Fitting a minibinder to a strand edge and a hydrophobic patch

An exposed strand edge offers backbone hydrogen bonds, while the hydrophobic side chains beside it need cover from water. A binder for such a site has to serve both without burying polar groups unpaired. Here the target is a NIL domain-containing protein from a Planctomycetota bacterium, and the binder has 78 residues. Every structure and effect on binding described here comes from computation, not experiment.

Target sequence: MKRKLFCTIPQKLIKQPLLFTLVNRFNVVPNIRGASVTETIAILSLELEGDDANVEKAVQYLIDEGIQVEHLDEGEERPVG

Starting binder: QNEFVFDPLDVIKEYFGGDGEMQVAAQMKKEGDKIKFRFRVSPAGSPDLEKAKWQEVEVDDDDEEAMAEKILEALKKQ

Predicted complex (target, then binder):
Amino acid sequence: MKRKLFCTIPQKLIKQPLLFTLVNRFNVVPNIRGASVTETIAILSLELEGDDANVEKAVQYLIDEGIQVEHLDEGEERPVG
Amino acid sequence: QNEFVFDPLDVIKEYFGGDGEMQVAAQMKKEGDKIKFRFRVSPAGSPDLEKAKWQEVEVDDDDEEAMAEKILEALKKQ
């Protein structure tokens, strides 16, 4: 499965090992198609690739951490900056 | 406790050190015992991420400190 997300990451989470966690805990491939990064916020156009169950768990992890997650339609592009 | 300064995006942000917005494209992938990180970055004031060259770094399994060091080394080479 490839799942396209538009994510807004608040300041308190910017320094967490989100990419390493996605790879190592959830066994997915995070592909950042674009990110706009400042001292206070990160906005990501993020694609997760992996087994369907792993991707769903990874998305829930992002939500549980307090990341704003919007699901994008297949083929939808949303610029980050 | 609580600051994980070795996240690849945070390493890139800290290297440029400005208040300006920067743009990044990246992929992190585990291949066997190694983690590969590909990235390109357009610093604040540079409008064209697609002209930035892809760089790749590789570390042994979940070595966040080594990843941060290699990202910084790659950024200094440009």

The binder's first strand pairs with the backbone of target Pro30, Ile32, Ala35 and Val37, while binder Pro8, Met28, Ile35 and Met67 gather around target Phe20. Each mutant is compared with the baseline, meaning the best design so far.

What does Met22Val/Gln23Leu do in the pairing strand? Predicted binding is improved, and this becomes the baseline. Val22 loses methionine's side-chain contact with target Val37 but keeps the backbone hydrogen bond. Leu23 rests against target Ser36, whereas glutamine only grazed the target. Valine's preference for strands may also help, but the two effects cannot be separated.

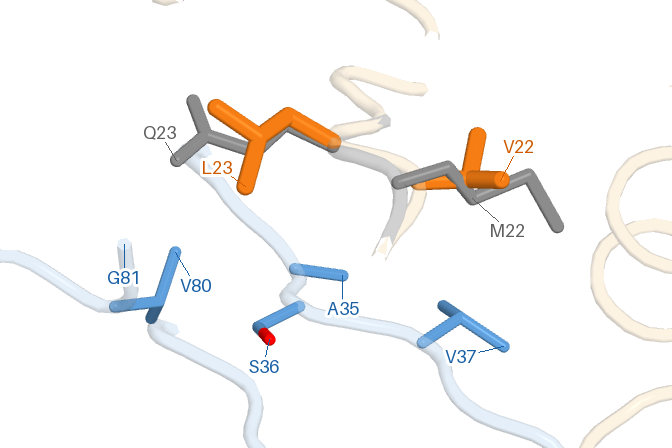
Met22Val/Gln23Leu near target Ala35, Ser36 and Val37, with old side chains gray, new ones orange and target residues blue. In every panel, a dashed line is a polar contact in that particular model; only those that persist from model to model count as bonds in the text.

How does Ala25Lys fare further along that strand? It ranks about the same and is not kept. Lysine reaches target Arg33, which alanine hardly met, but their like charges may offset the added contact.

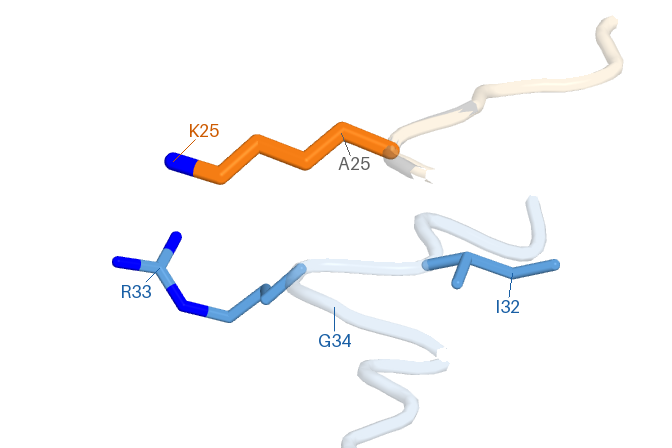
Ala25Lys beside target Ile32, Arg33 and Gly34.

What about Phe6Ile in the binder's opening loop? Predicted binding is unchanged, so phenylalanine stays. Neither side chain engages the target consistently, although binder Val5 gains contact with target Pro17.

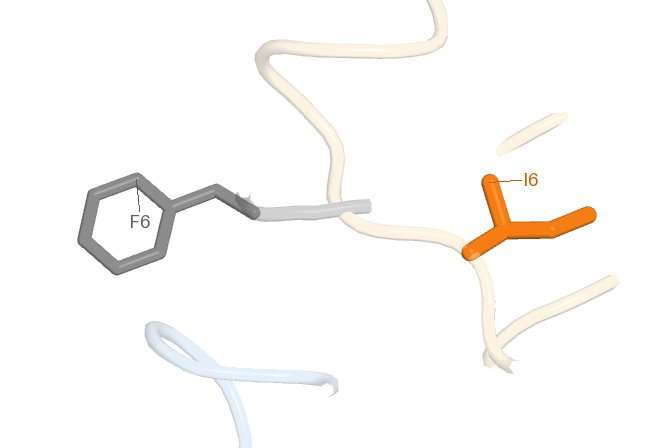
Phe6Ile, with the old binder overlaid on the new pose and no target residue close enough to draw.

What happens with two loop replacements, Asp7Phe/Gly18Tyr? The mutant underperforms in silico and is dropped. Asp7 only skimmed target Pro17, while Phe7 meets target Ile14, Lys15 and Leu19, and binder Pro8 loses its contact with Leu19. Position 18 remains at the fringe of target Glu39. The ring at position 7 may disturb existing packing, though either replacement could be responsible.

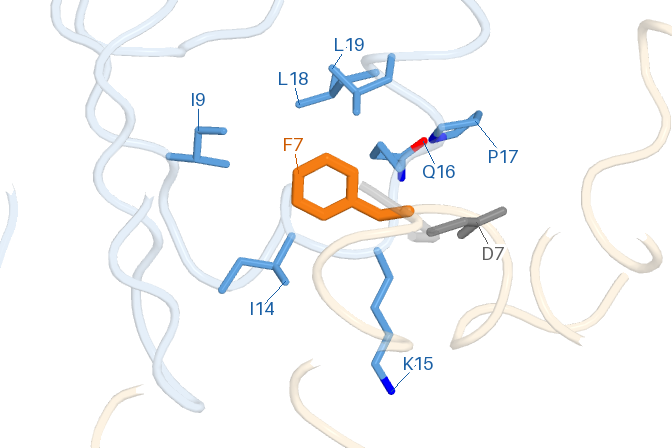
Asp7Phe among target Ile14, Lys15, Pro17 and Leu19.

Does Lys13Gln/Gly20Ser matter? It ranks level with the baseline, which stands. In the first helix, Gln13 retains lysine's contacts with target Val37 and Thr38 and adds Glu39, while binder position 20 stays peripheral. A positive charge at position 13 appears dispensable.

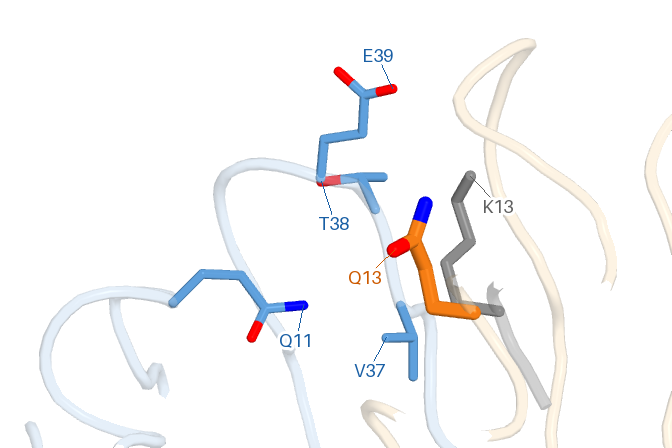
Lys13Gln with target Val37, Thr38 and Glu39.

What does Glu64Asp do in the second helix? Predicted affinity holds steady, and glutamate is retained. The shorter acid still meets target Phe20 but no longer Pro17. Elsewhere, binder Asp10 and Glu14 gain salt bridges to target Lys15, while binder Asp62 loses a hydrogen bond to target Asn24.

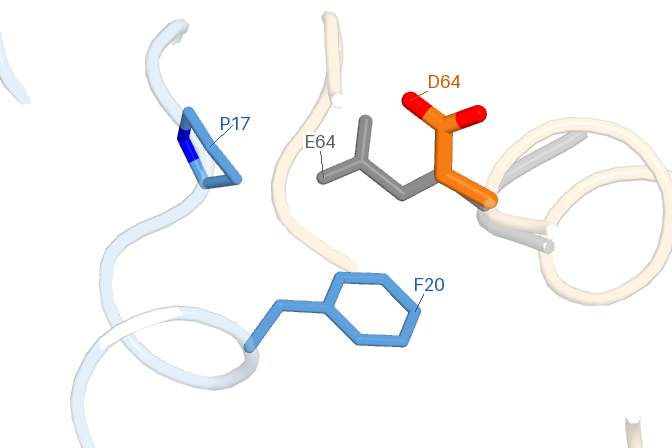
Glu64Asp next to target Pro17 and Phe20.

How does Phe6Tyr/Lys29Met compare? It is computed to be neutral and is set aside. Tyr6 comes just within reach of target Lys15, Gln16 and Pro17, while Met29 has less contact with target Val29 than lysine did.

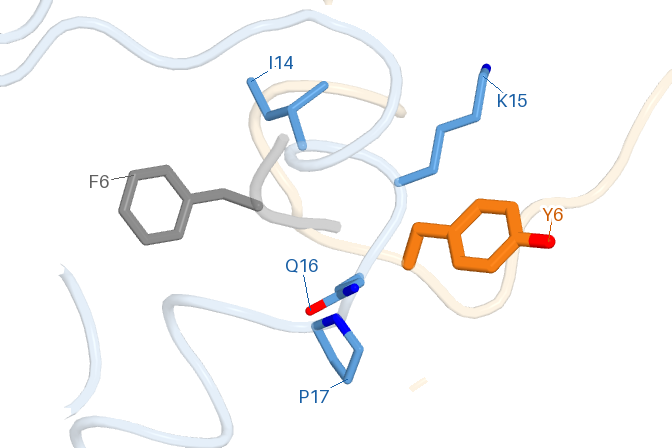
Phe6Tyr near target Lys15, Gln16 and Pro17, with the old binder overlaid on the new pose.

What follows from Val24Tyr in the pairing strand? Predicted affinity decreases, so valine stays. The backbone hydrogen bond to target Ala35 survives, and the ring adds contacts with Ala35 and Val37. These contacts do not explain the loss, though tyrosine may be too bulky to fit comfortably.

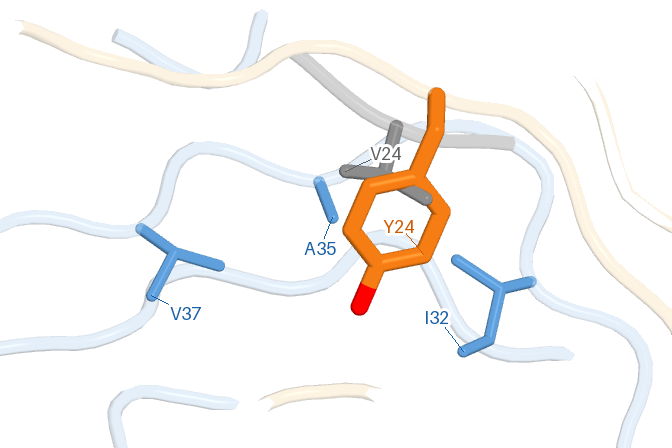
Val24Tyr with target Ile32, Ala35 and Val37.

And Leu9His in the first helix? It ranks far worse and is discarded. Leucine lay against target Ile32, whereas histidine meets Ala35, and binder Glu21 and Leu23 both lose their packing against target Ser36. A polar ring is probably a poor substitute in these hydrophobic surroundings.

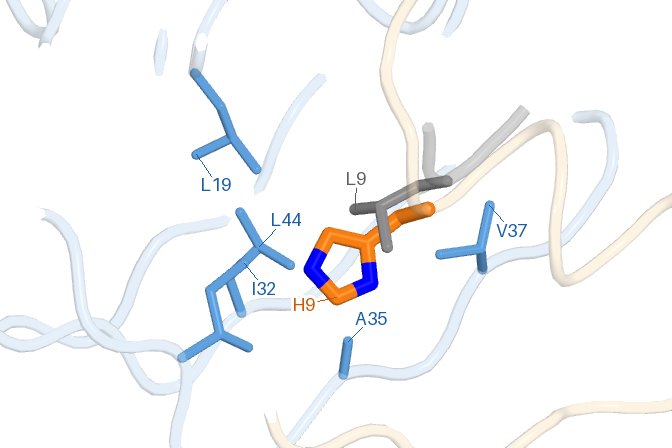
Leu9His amid target Leu19, Ile32, Ala35, Val37 and Leu44.

What comes of Glu3Asp/Ile35Tyr? Predicted binding is unchanged, and neither is carried forward. Position 3 loses a faint contact with target Lys15. In the second strand, Tyr35 keeps target Phe20, reaches Val23 and hydrogen-bonds to Asn24. Binder Lys30 and Asp62 give up those last two interactions, so the tyrosine may simply take over their work.

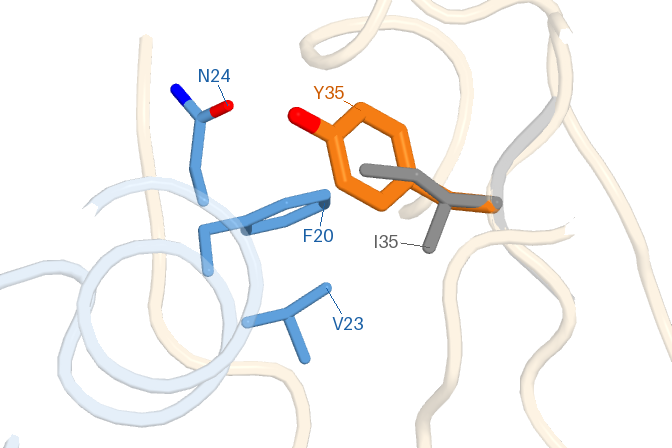
Ile35Tyr facing target Phe20, Val23 and Asn24.

How does Ile35Gln do at the same spot? It too ranks about the same, leaving isoleucine in place. Glutamine maintains contact with target Phe20 and bonds to Asn24, while binder Lys30 loses target Val23. A new hydrogen bond may gain little when it replaces bonds to water.

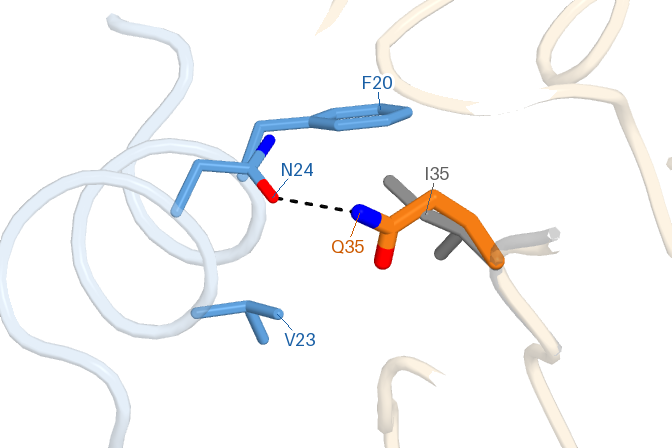
Ile35Gln with target Phe20, Val23 and Asn24.

What is the effect of Glu64Ala? It matches the baseline in silico and is not adopted. Like aspartate, alanine keeps target Phe20 and loses Pro17, suggesting that neither length nor charge matters much here.

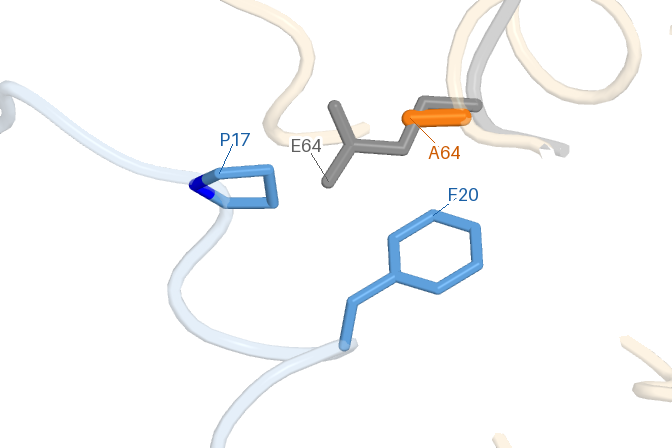
Glu64Ala beside target Pro17 and Phe20.

What does Phe6Lys bring to the opening loop? Predicted affinity increases, and the mutant becomes the baseline. Phenylalanine had no lasting contact, and lysine only brushes target Phe20. However, binder Val5 now meets target Pro17, and binder Asp10 forms a salt bridge with target Lys15. The benefit may be indirect, but both contacts also appeared separately in neutral mutants, so the cause is uncertain.

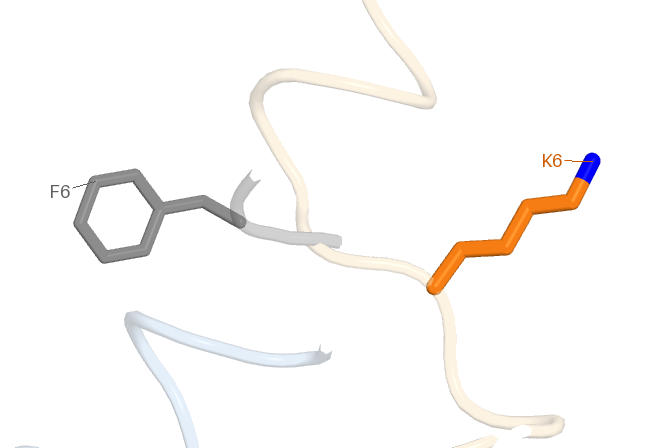
Phe6Lys, with the old binder overlaid on the new pose and no target residue near enough to show.

How about Asp7Glu next door? It outperforms the baseline in silico and takes its place. In this background, both acids hydrogen-bond to the backbone of target Leu18 and Leu19. Glutamate trades aspartate's contact with target Pro17 for Ile14 and Leu19, so its extra methylene plausibly adds hydrophobic packing while preserving the polar anchor.

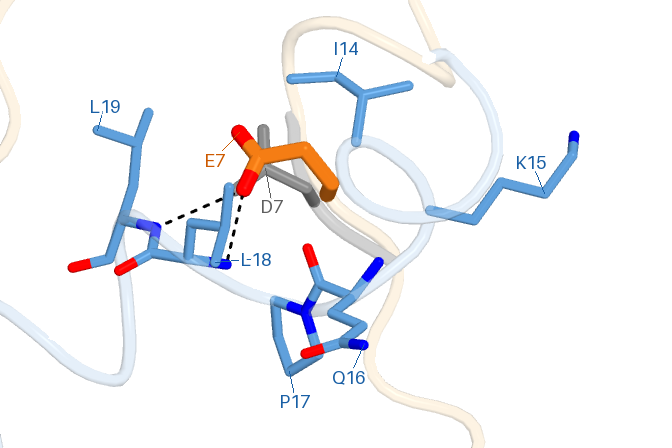
Asp7Glu with target Ile14, Pro17, Leu18 and Leu19.

What does Asp10Thr/Met67Trp do across the two helices? Predicted binding is sharply reduced, and the pair is rejected. Threonine forfeits aspartate's hydrogen bond to target Gln11 and salt bridge to Lys15. Trp67 meets target Phe20 as methionine did, but binder Val5 and Pro8 lose touch with that ring. Lost polar bonds, crowding or both could be responsible.

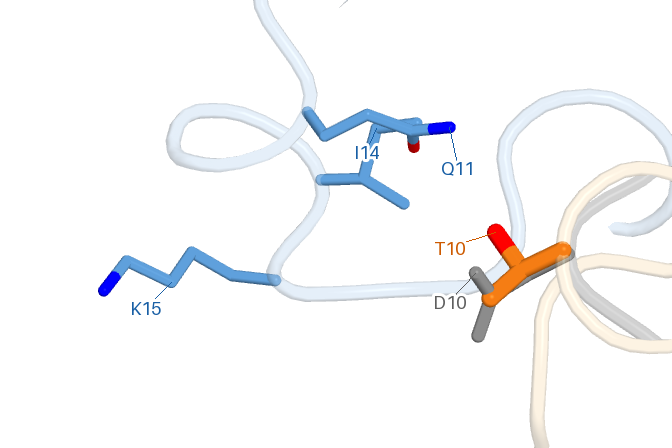
Asp10Thr near target Gln11, Ile14 and Lys15.

How does Met28Phe fare in the pairing strand? It is computed to be strongly unfavorable, and methionine stays. Both residues contact target Leu19, Phe20 and Val23 and pair with the backbone of Pro30, so the contacts leave the drop unexplained. Flexible methionine may follow a surface that a rigid ring cannot.

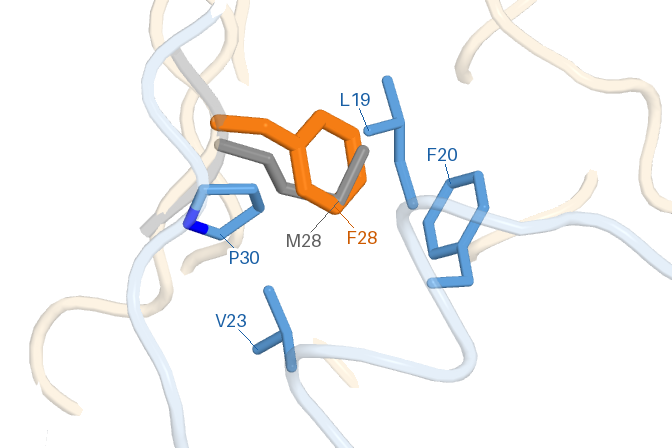
Met28Phe against target Leu19, Phe20, Val23 and Pro30.

What about Leu23Asp? It ranks worse, so leucine remains. Leucine's contact with target Ser36 dwindles to a graze, and binder Asp10 loses its bond to target Gln11. Aspartate's short reach and low strand propensity are both plausible causes.

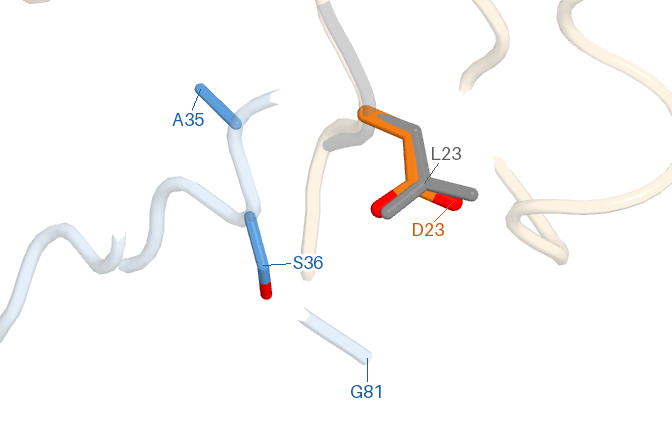
Leu23Asp with target Ala35, Ser36 and Gly81.

The best design overall carries Phe6Lys/Asp7Glu/Met22Val/Gln23Leu. It ranks far better than the start, and its interface is predicted with confidence.

Final binder: QNEFVKEPLDVIKEYFGGDGEVLVAAQMKKEGDKIKFRFRVSPAGSPDLEKAKWQEVEVDDDDEEAMAEKILEALKKQ

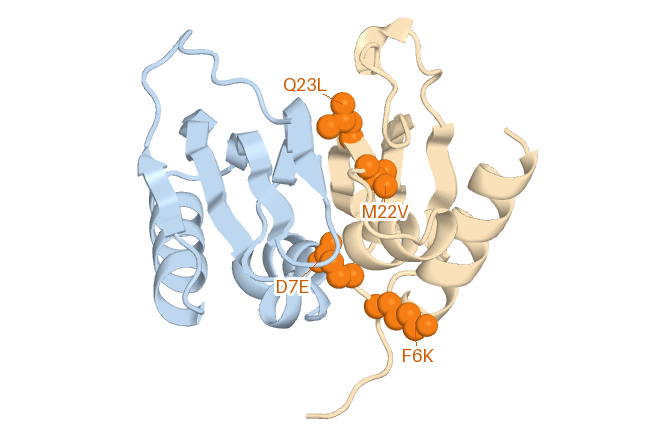
The final complex, with the target pale blue, the binder pale orange and side chains that differ from the start as orange spheres.

The predictions favor a binder whose positions 22, 24, 26 and 28 pair with the target's strand edge, with compact valine at 24 and the Val22/Leu23 combination beside it. They favor nonaromatic hydrophobic side chains at the center: Leu9 against target Ile14, Ile32, Val37 and Leu44, and Met28 against target Leu19, Phe20 and Val23. Acids supply the polar anchors, with Glu7 bonding to the backbone of target Leu18 and Leu19, and Asp10 and Glu14 pairing with target Lys15. Lysine is preferred to the hydrophobic residues tried at binder position 6, while positions 13, 25, 35 and 64 tolerate the replacements tested.

The changes to avoid in the binder, by these predictions, are aromatic rings at 24 and 28, histidine at 9, aspartate at 23, and the pairs Asp7Phe/Gly18Tyr and Asp10Thr/Met67Trp. At this site, modelled binding seems to depend more on how well a side chain fits than on how much of the target it touches.